# A nanobody on a tail protein: three loops, one mutation at a time

The target is a tail protein known from metagenomic sequence, and the stretch shown may be only one of its domains. The binder is a nanobody, a single antibody domain that reaches its target mainly through three loops, CDR1, CDR2 and CDR3. Both chains are numbered sequentially along the sequences shown.

Target sequence: MANRMLRWYIEGQIGRPKTEVAGTHTLDVDYIPVRVAMTARIASKGDDSTIVDITADNVSIFSDRPALDSQNVKVWTTIPGNVIRKDSVMRLDIVQVANLTYCRDLTIELELSEA

Starting design: QVQLQESGGGLVQAGGSLTLSCAVSGLTVSYYSMGWFRQAPGKEREFVAAIGSGIGNTYYTDSVKGRFTISRDNAKNTVFLQMNSLKPEDTAVYYCAALRPGLGKYYDDPSKYKYWGQGTQVTVSS

The centre of the site is a target loop running from Phe62 through Ser63 and Asp64 to Arg65. Much of what it offers is backbone, along with one acidic and one basic side chain. Around it lie Pro80, the strand residues Ile51, Val95 and Gln96, and a second loop with Asp47 and Ser49. In the starting model, CDR1 reaches Asp64, Arg65, Val95 and Gln96, CDR2 runs beside Phe62 and Ser63, and CDR3 covers Asp64 and the Asp47 to Ile51 side.

The structures and the outcomes below are all computed, not measured, and any of them may be mistaken. Each trial changes the current lead, the best design so far, and is compared with it.

## CDR2 and CDR1 around the Phe62 to Arg65 loop

Trial 1. Residue 55 is in CDR2. Say whether isoleucine 55 to arginine hurts or helps the nanobody's binding to the target.

Prediction: It helps, and the mutant becomes the current lead. Ile55 pairs backbone to backbone with the target's Phe62 and rests on Ser63 and Pro80. Arg55 keeps the backbone pairing, lies against Phe62, and adds side-chain hydrogen bonds to the backbone of Ile61 and Pro80. A likely reason is that a long, polar side chain can use exposed backbone that isoleucine cannot.

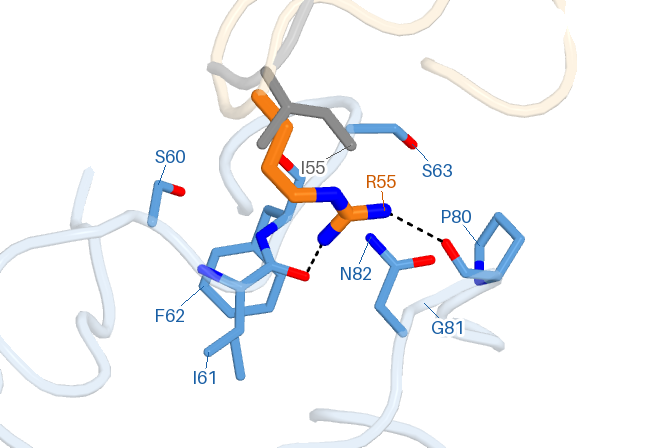
Isoleucine 55 to arginine, with the old side chain in gray, the new one in orange and target residues including Ile61, Phe62 and Pro80 in blue. In every panel, a dashed line is a polar contact in that particular model; the description keeps to bonds found in a majority of the models.

Trial 2. Residue 33 is in CDR1. Is serine 33 to arginine harmful or helpful to the complex with the target?

Prediction: Harmful, by a large margin; the lead stays as it was. Ser33 hydrogen-bonds to the target's Asp64. With arginine, the model no longer settles on a trustworthy arrangement, so there are no new contacts to read. Opposite charges might suggest a good match with Asp64, but arginine is far larger than serine, and size is the likelier problem.

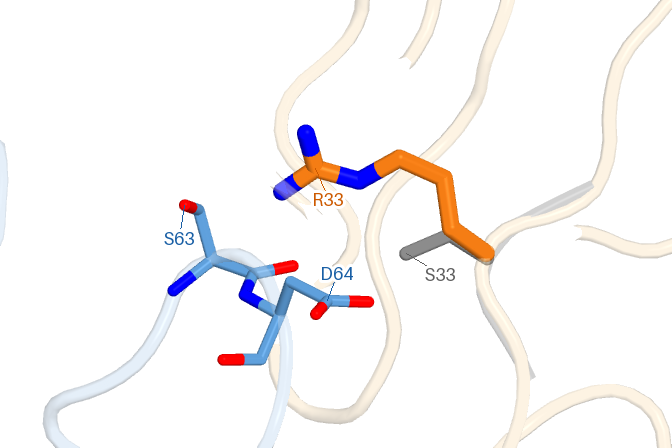
Serine 33 to arginine, laid onto the earlier design's pose, near the target's Ser63 and Asp64.

Trial 3. Were the nanobody to carry serine 33 to threonine, how would it fare against the target relative to the current lead?

Prediction: Likely far worse, so Ser33 is kept. Threonine still has a hydroxyl group that could in principle serve Asp64, yet the complex is again not placed with confidence. The two side chains differ by a single methyl group, which suggests there is little spare room here.

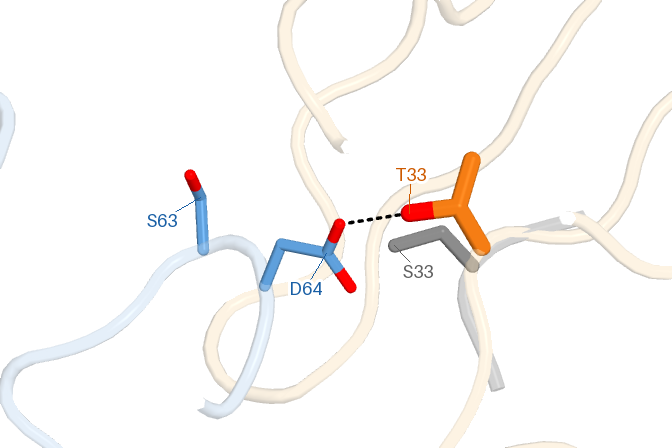
Serine 33 to threonine, near the target's Ser63 and Asp64.

Trial 4. Residue 52 is in CDR2. Rate glycine 52 to histidine: helps, hurts, or neutral?

Prediction: Hurts, severely, and the mutation is dropped. Gly52 makes only a light contact with the target's Ser63, so little direct bonding is at stake. The histidine version gives no reliable placement. Glycine has no side chain, and a plausible reading is that a ring at this position takes up space the close approach needs.

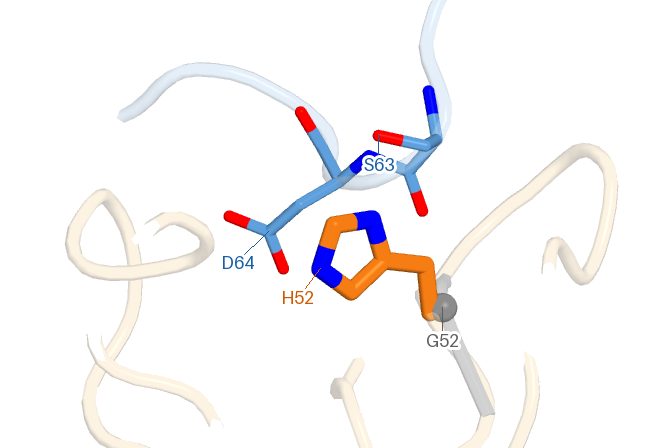
Glycine 52 to histidine, laid onto the earlier design's pose, near the target's Ser63 and Asp64.

Trial 5. Residue 53 is the next one along CDR2. Say whether serine 53 to tyrosine hurts or helps binding to the target.

Prediction: It hurts badly; the lead is unchanged. Ser53 is busy: its backbone pairs with the backbone of the target's Ser63 and also bonds to Arg65, while its side chain bonds to the backbone of Arg65. With tyrosine, the model loses confidence in the whole arrangement. Tyrosine also has a hydroxyl, but on a much bulkier side chain, which probably does not suit so close a contact.

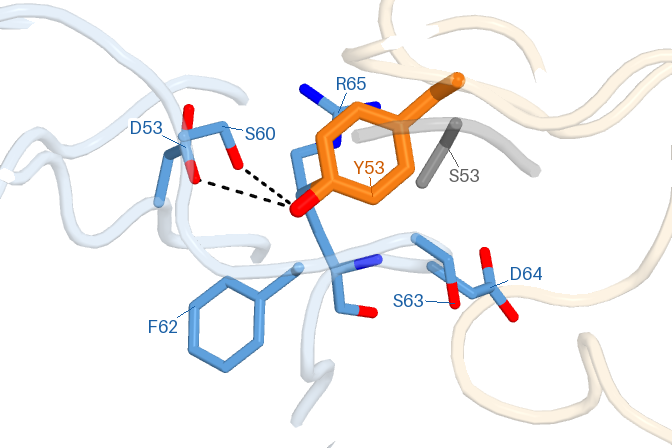
Serine 53 to tyrosine, with target residues including Ser63 and Arg65.

Trial 6. Back in CDR1, is serine 33 to methionine harmful or helpful to the complex with the target?

Prediction: Harmful, and again strongly so; serine remains. Methionine is both larger than serine and unable to replace its hydrogen bond to Asp64. No dependable pose comes out. Either fault could be enough, and this trial does not separate them.

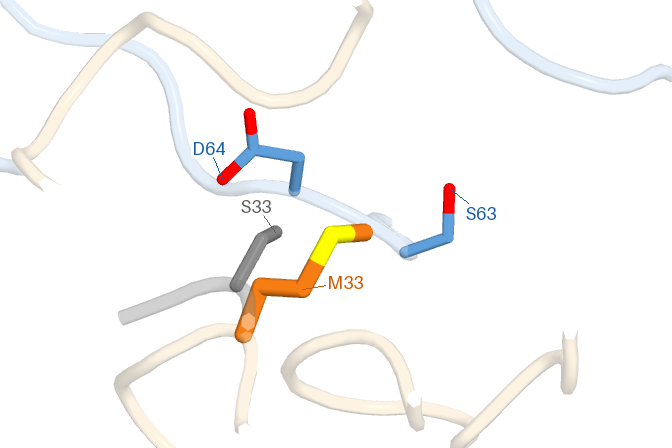
Serine 33 to methionine, near the target's Ser63 and Asp64.

Trial 7. Were the nanobody to carry serine 33 to alanine, how would it fare against the target relative to the current lead?

Prediction: Likely far worse, and the mutation is not carried forward. Alanine is smaller than serine, so crowding is not the explanation. What it lacks is the hydroxyl, and with it the hydrogen bond to Asp64. The model finds no convincing placement without it, which suggests that this one polar contact matters a great deal.

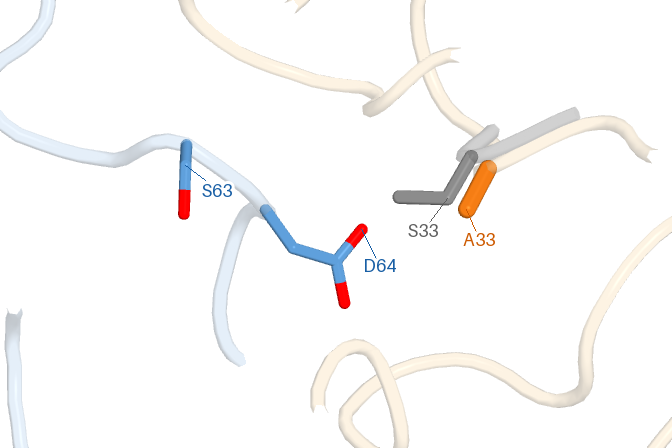
Serine 33 to alanine, near the target's Ser63 and Asp64.

Trial 8. Residue 57 is near the end of CDR2. Rate asparagine 57 to aspartate: helps, hurts, or neutral?

Prediction: Helps, and the mutant becomes the current lead, now carrying Arg55 and Asp57. The contacts say little about why. Asn57 rests against the target's Ser63, and so does Asp57. The one visible gain is at the neighbouring Arg55, which now touches Ser63 as well. The mutation swaps a neutral side chain for an acidic one of similar size, so charge may play a part, but that is only a guess.

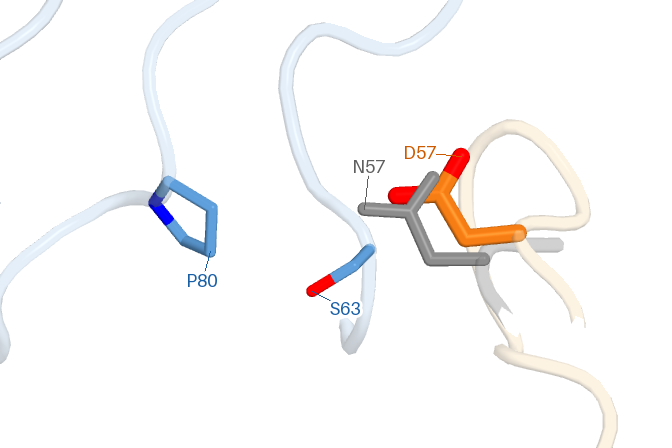
Asparagine 57 to aspartate, near the target's Ser63 and Pro80.

Trial 9. Residue 55 is tested again, this time beside Asp57. Say whether arginine 55 to isoleucine hurts or helps binding to the target.

Prediction: It hurts, so Arg55 stays. Isoleucine keeps the backbone pairing with Phe62 and still lies against it, but the side-chain hydrogen bonds to the backbone of Ile61 and Pro80 disappear, as does the contact with Ser63. Asp57 gains a hydrogen bond to Ser63, which does not make up the difference. This agrees with trial 1: arginine is preferred to isoleucine with either residue at 57.

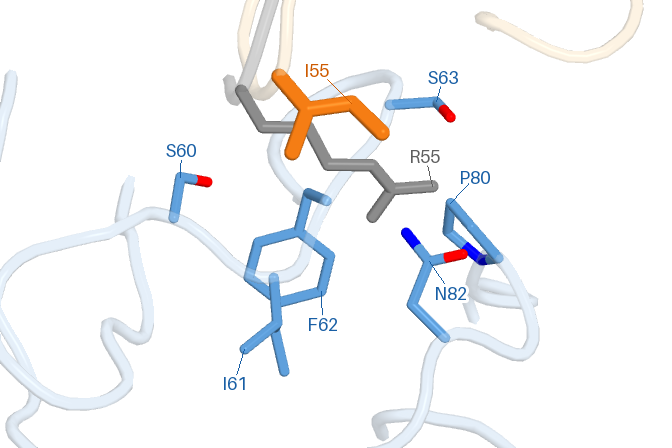
Arginine 55 to isoleucine, with target residues including Ile61, Phe62, Ser63 and Pro80.

Trial 10. Is serine 33 to aspartate harmful or helpful to the complex with the target?

Prediction: Harmful, by a wide margin, and it is discarded. Ser33 donates its place to an acidic side chain facing the target's own acidic Asp64, and like charges repel. The model cannot place the complex with any assurance.

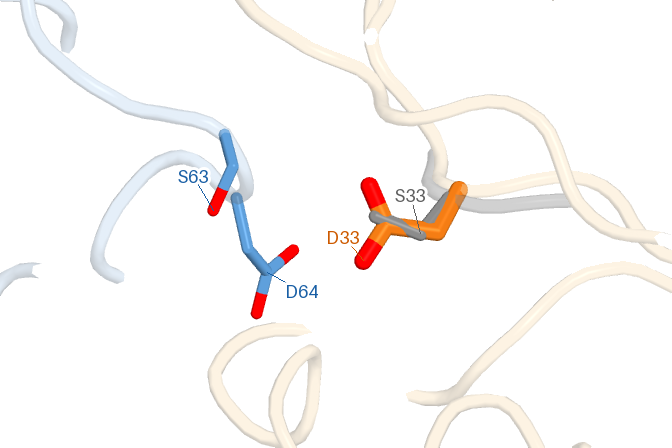
Serine 33 to aspartate, near the target's Ser63 and Asp64.

Trial 11. Residue 54 is in the middle of CDR2. Were the nanobody to carry glycine 54 to serine, how would it fare against the target relative to the current lead?

Prediction: Likely worse, so glycine is kept. On contacts alone this is surprising. Gly54 pairs backbone to backbone with the target's Ser63, and Ser54 does too, while adding a hydrogen bond to Ser60 and a contact with Arg65. Asp57 also gains a hydrogen bond to Ser63. The only listed loss is Arg55's contact with Ser63. The contacts do not explain the result, and they show that a longer list of contacts need not mean a better design.

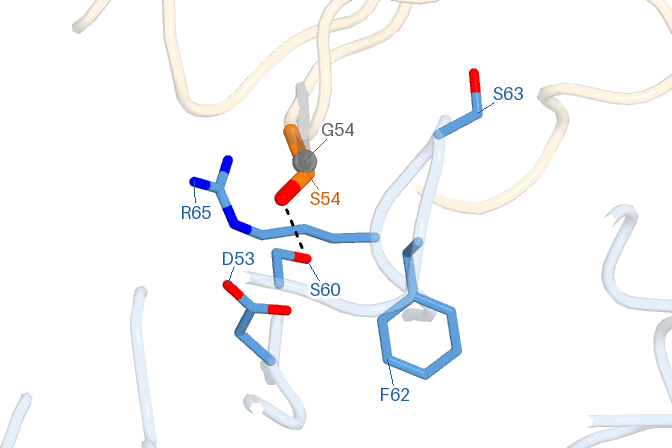
Glycine 54 to serine, with target residues including Ser60, Ser63 and Arg65.

## CDR3 across Asp64 and the Asp47 to Ile51 side

Trial 12. Residue 115 is at the far end of CDR3. Rate tyrosine 115 to methionine: helps, hurts, or neutral?

Prediction: Neutral, or close to it; the lead does not change. Tyr115 only grazes the target's Asp48, and Met115 has no lasting contact. The neighbouring Lys114 also loses its side-chain hydrogen bond to the backbone of Asp47. That this costs so little suggests the edge of the interface carries little of the predicted binding.

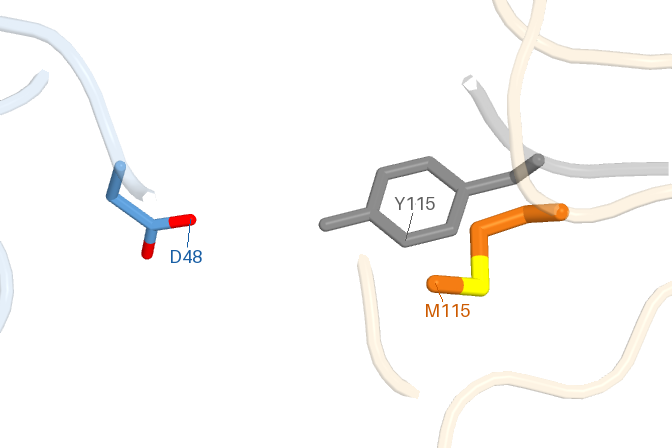
Tyrosine 115 to methionine, near the target's Asp48.

Trial 13. Two CDR3 residues change together. Say whether leucine 103 to alanine with lysine 105 to glycine hurts or helps binding to the target.

Prediction: The pair helps, and it joins the current lead. Leu103 lightly touches the target's Asp64, and Lys105 has no lasting contact. Afterwards the backbone of Ala103 bonds to Asp64, and the side chain of Tyr107 bonds to Ser63, both to its side chain and to its backbone. Some contacts go: Gly102's backbone bond to Asp64, and those of Arg55 and Asp57 with Ser63. Two smaller side chains may let CDR3 settle differently, but no trial separates the two mutations, so neither can be credited alone.

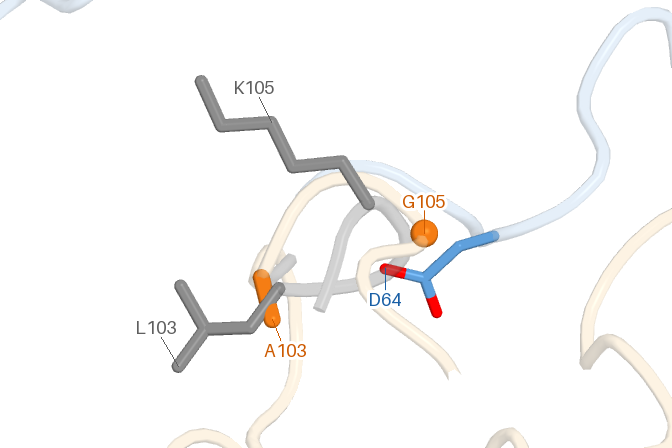
Leucine 103 to alanine and lysine 105 to glycine, near the target's Asp64.

Trial 14. Is lysine 112 to alanine harmful or helpful to the complex with the target?

Prediction: Neither; it is roughly neutral, and the lead stays. Lys112 has no lasting contact with the target, and nor does Ala112. Removing a charged side chain that is not touching the target would be expected to change little.

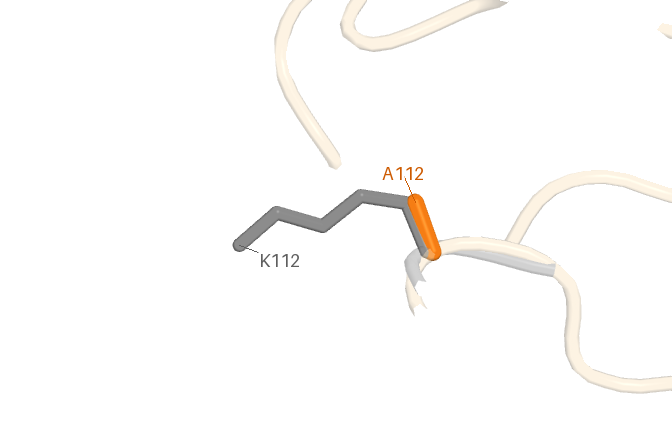
Lysine 112 to alanine, with no target residue close enough to be drawn.

Trial 15. Were the nanobody to carry leucine 99 to asparagine together with tyrosine 107 to serine, how would it fare against the target relative to the current lead?

Prediction: Likely far worse, and neither mutation is kept. Leu99 just brushes Asp64, whereas the side chain of Tyr107 bonds to Ser63 and to the backbone of Ser63 and Asp64. The double mutant has no pose that can be trusted. Serine is much smaller than tyrosine and may not reach the same partners, but this trial cannot divide the blame between the two positions.

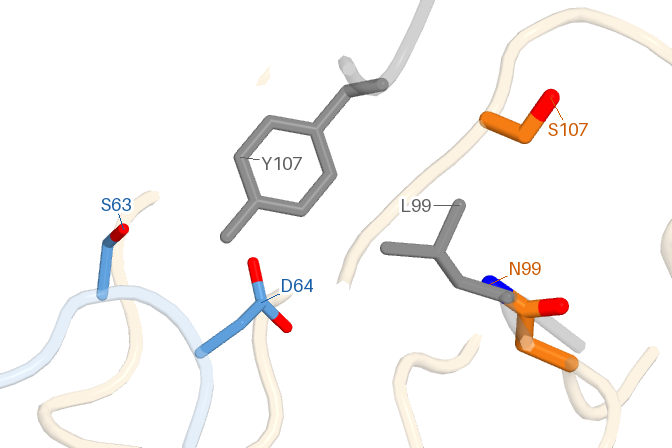
Leucine 99 to asparagine and tyrosine 107 to serine, near the target's Ser63 and Asp64.

Trial 16. Rate tyrosine 107 to glutamine: helps, hurts, or neutral?

Prediction: Hurts, though the complex is still modelled; Tyr107 is kept. Gln107 has no lasting contact with the target, so the hydrogen bonds to Ser63 and Asp64 are gone, and Arg55 also loses its contact with Ser60. Glutamine is polar, but it is smaller than tyrosine and has no aromatic ring. Polarity alone does not seem to be enough here.

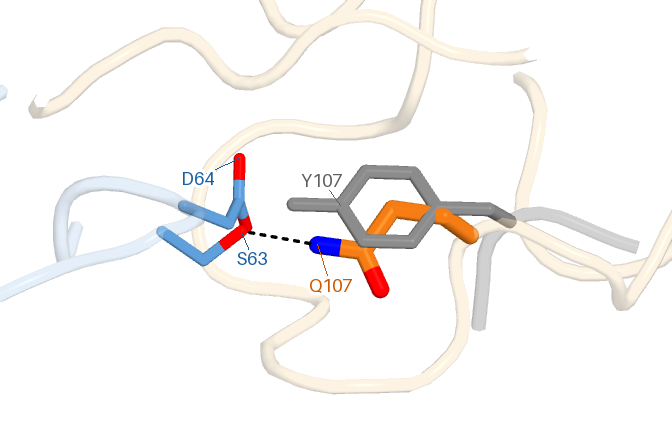
Tyrosine 107 to glutamine, near the target's Ser63 and Asp64.

Trial 17. Say whether proline 101 to tyrosine together with tyrosine 107 to glutamine hurts or helps binding to the target.

Prediction: The pair hurts badly, and the lead stands. Pro101 rests on the target's Ile51, and Tyr107 makes the hydrogen bonds already described. With both changed, no believable arrangement emerges. Glutamine 107 alone does less damage, so tyrosine 101 appears to add harm of its own, at least in that setting. Its greater bulk beside Ile51 is a possible cause.

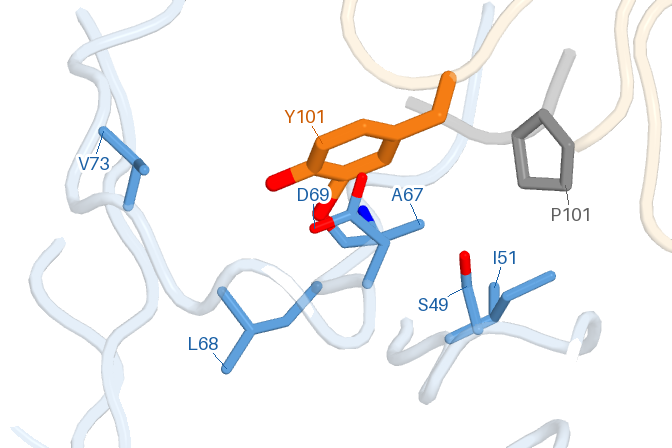
Proline 101 to tyrosine, with target residues including Ser49 and Ile51.

## The whole interface

The best design is the lead from trial 13. It differs from the start by arginine 55, aspartate 57, alanine 103 and glycine 105, and it is predicted to be far better than the starting design.

Final design: QVQLQESGGGLVQAGGSLTLSCAVSGLTVSYYSMGWFRQAPGKEREFVAAIGSGRGDTYYTDSVKGRFTISRDNAKNTVFLQMNSLKPEDTAVYYCAALRPGAGGYYDDPSKYKYWGQGTQVTVSS

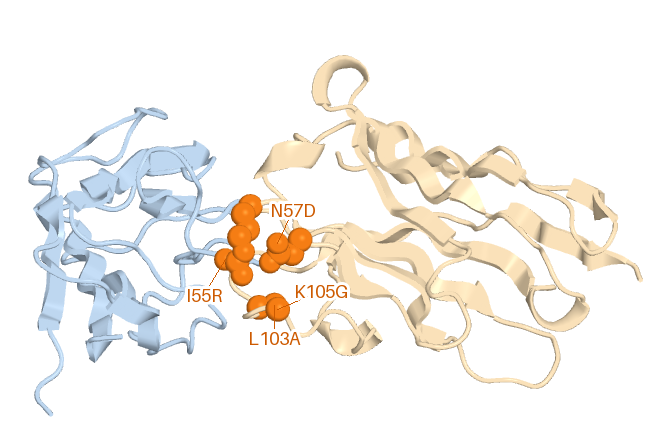
The whole final complex, with the target in pale blue, the nanobody in pale orange and the side chains that differ from the start as orange spheres.

## What this target wants from a binder

The predictions favor a binder that fits closely along the target's Ile61 to Arg65 loop and bonds to its backbone. At position 33 they favor serine over all five alternatives tried. Alanine lacks the hydroxyl, threonine keeps one but is larger, and arginine, methionine and aspartate fail as well, so the site seems to need a small side chain that can hydrogen-bond to Asp64.

In CDR2, they favor keeping glycine at 52 and 54 and serine at 53, and avoiding added bulk there, although the reason at 54 is unclear. Position 55 calls for a long, polar side chain: arginine beats isoleucine in both comparisons. Aspartate at 57 is favored over asparagine, on one trial and without a clear cause.

In CDR3, tyrosine at 107 is worth keeping for its hydrogen bonds to Ser63 and Asp64, and glutamine does not replace it. Proline at 101 looks better than tyrosine, though that was seen only alongside glutamine 107. Alanine 103 and glycine 105 are favored as a pair, and the role of leucine 99 remains open. Positions 112 and 115 tolerate the changes tried, so they are the places where a mutation is least likely to matter.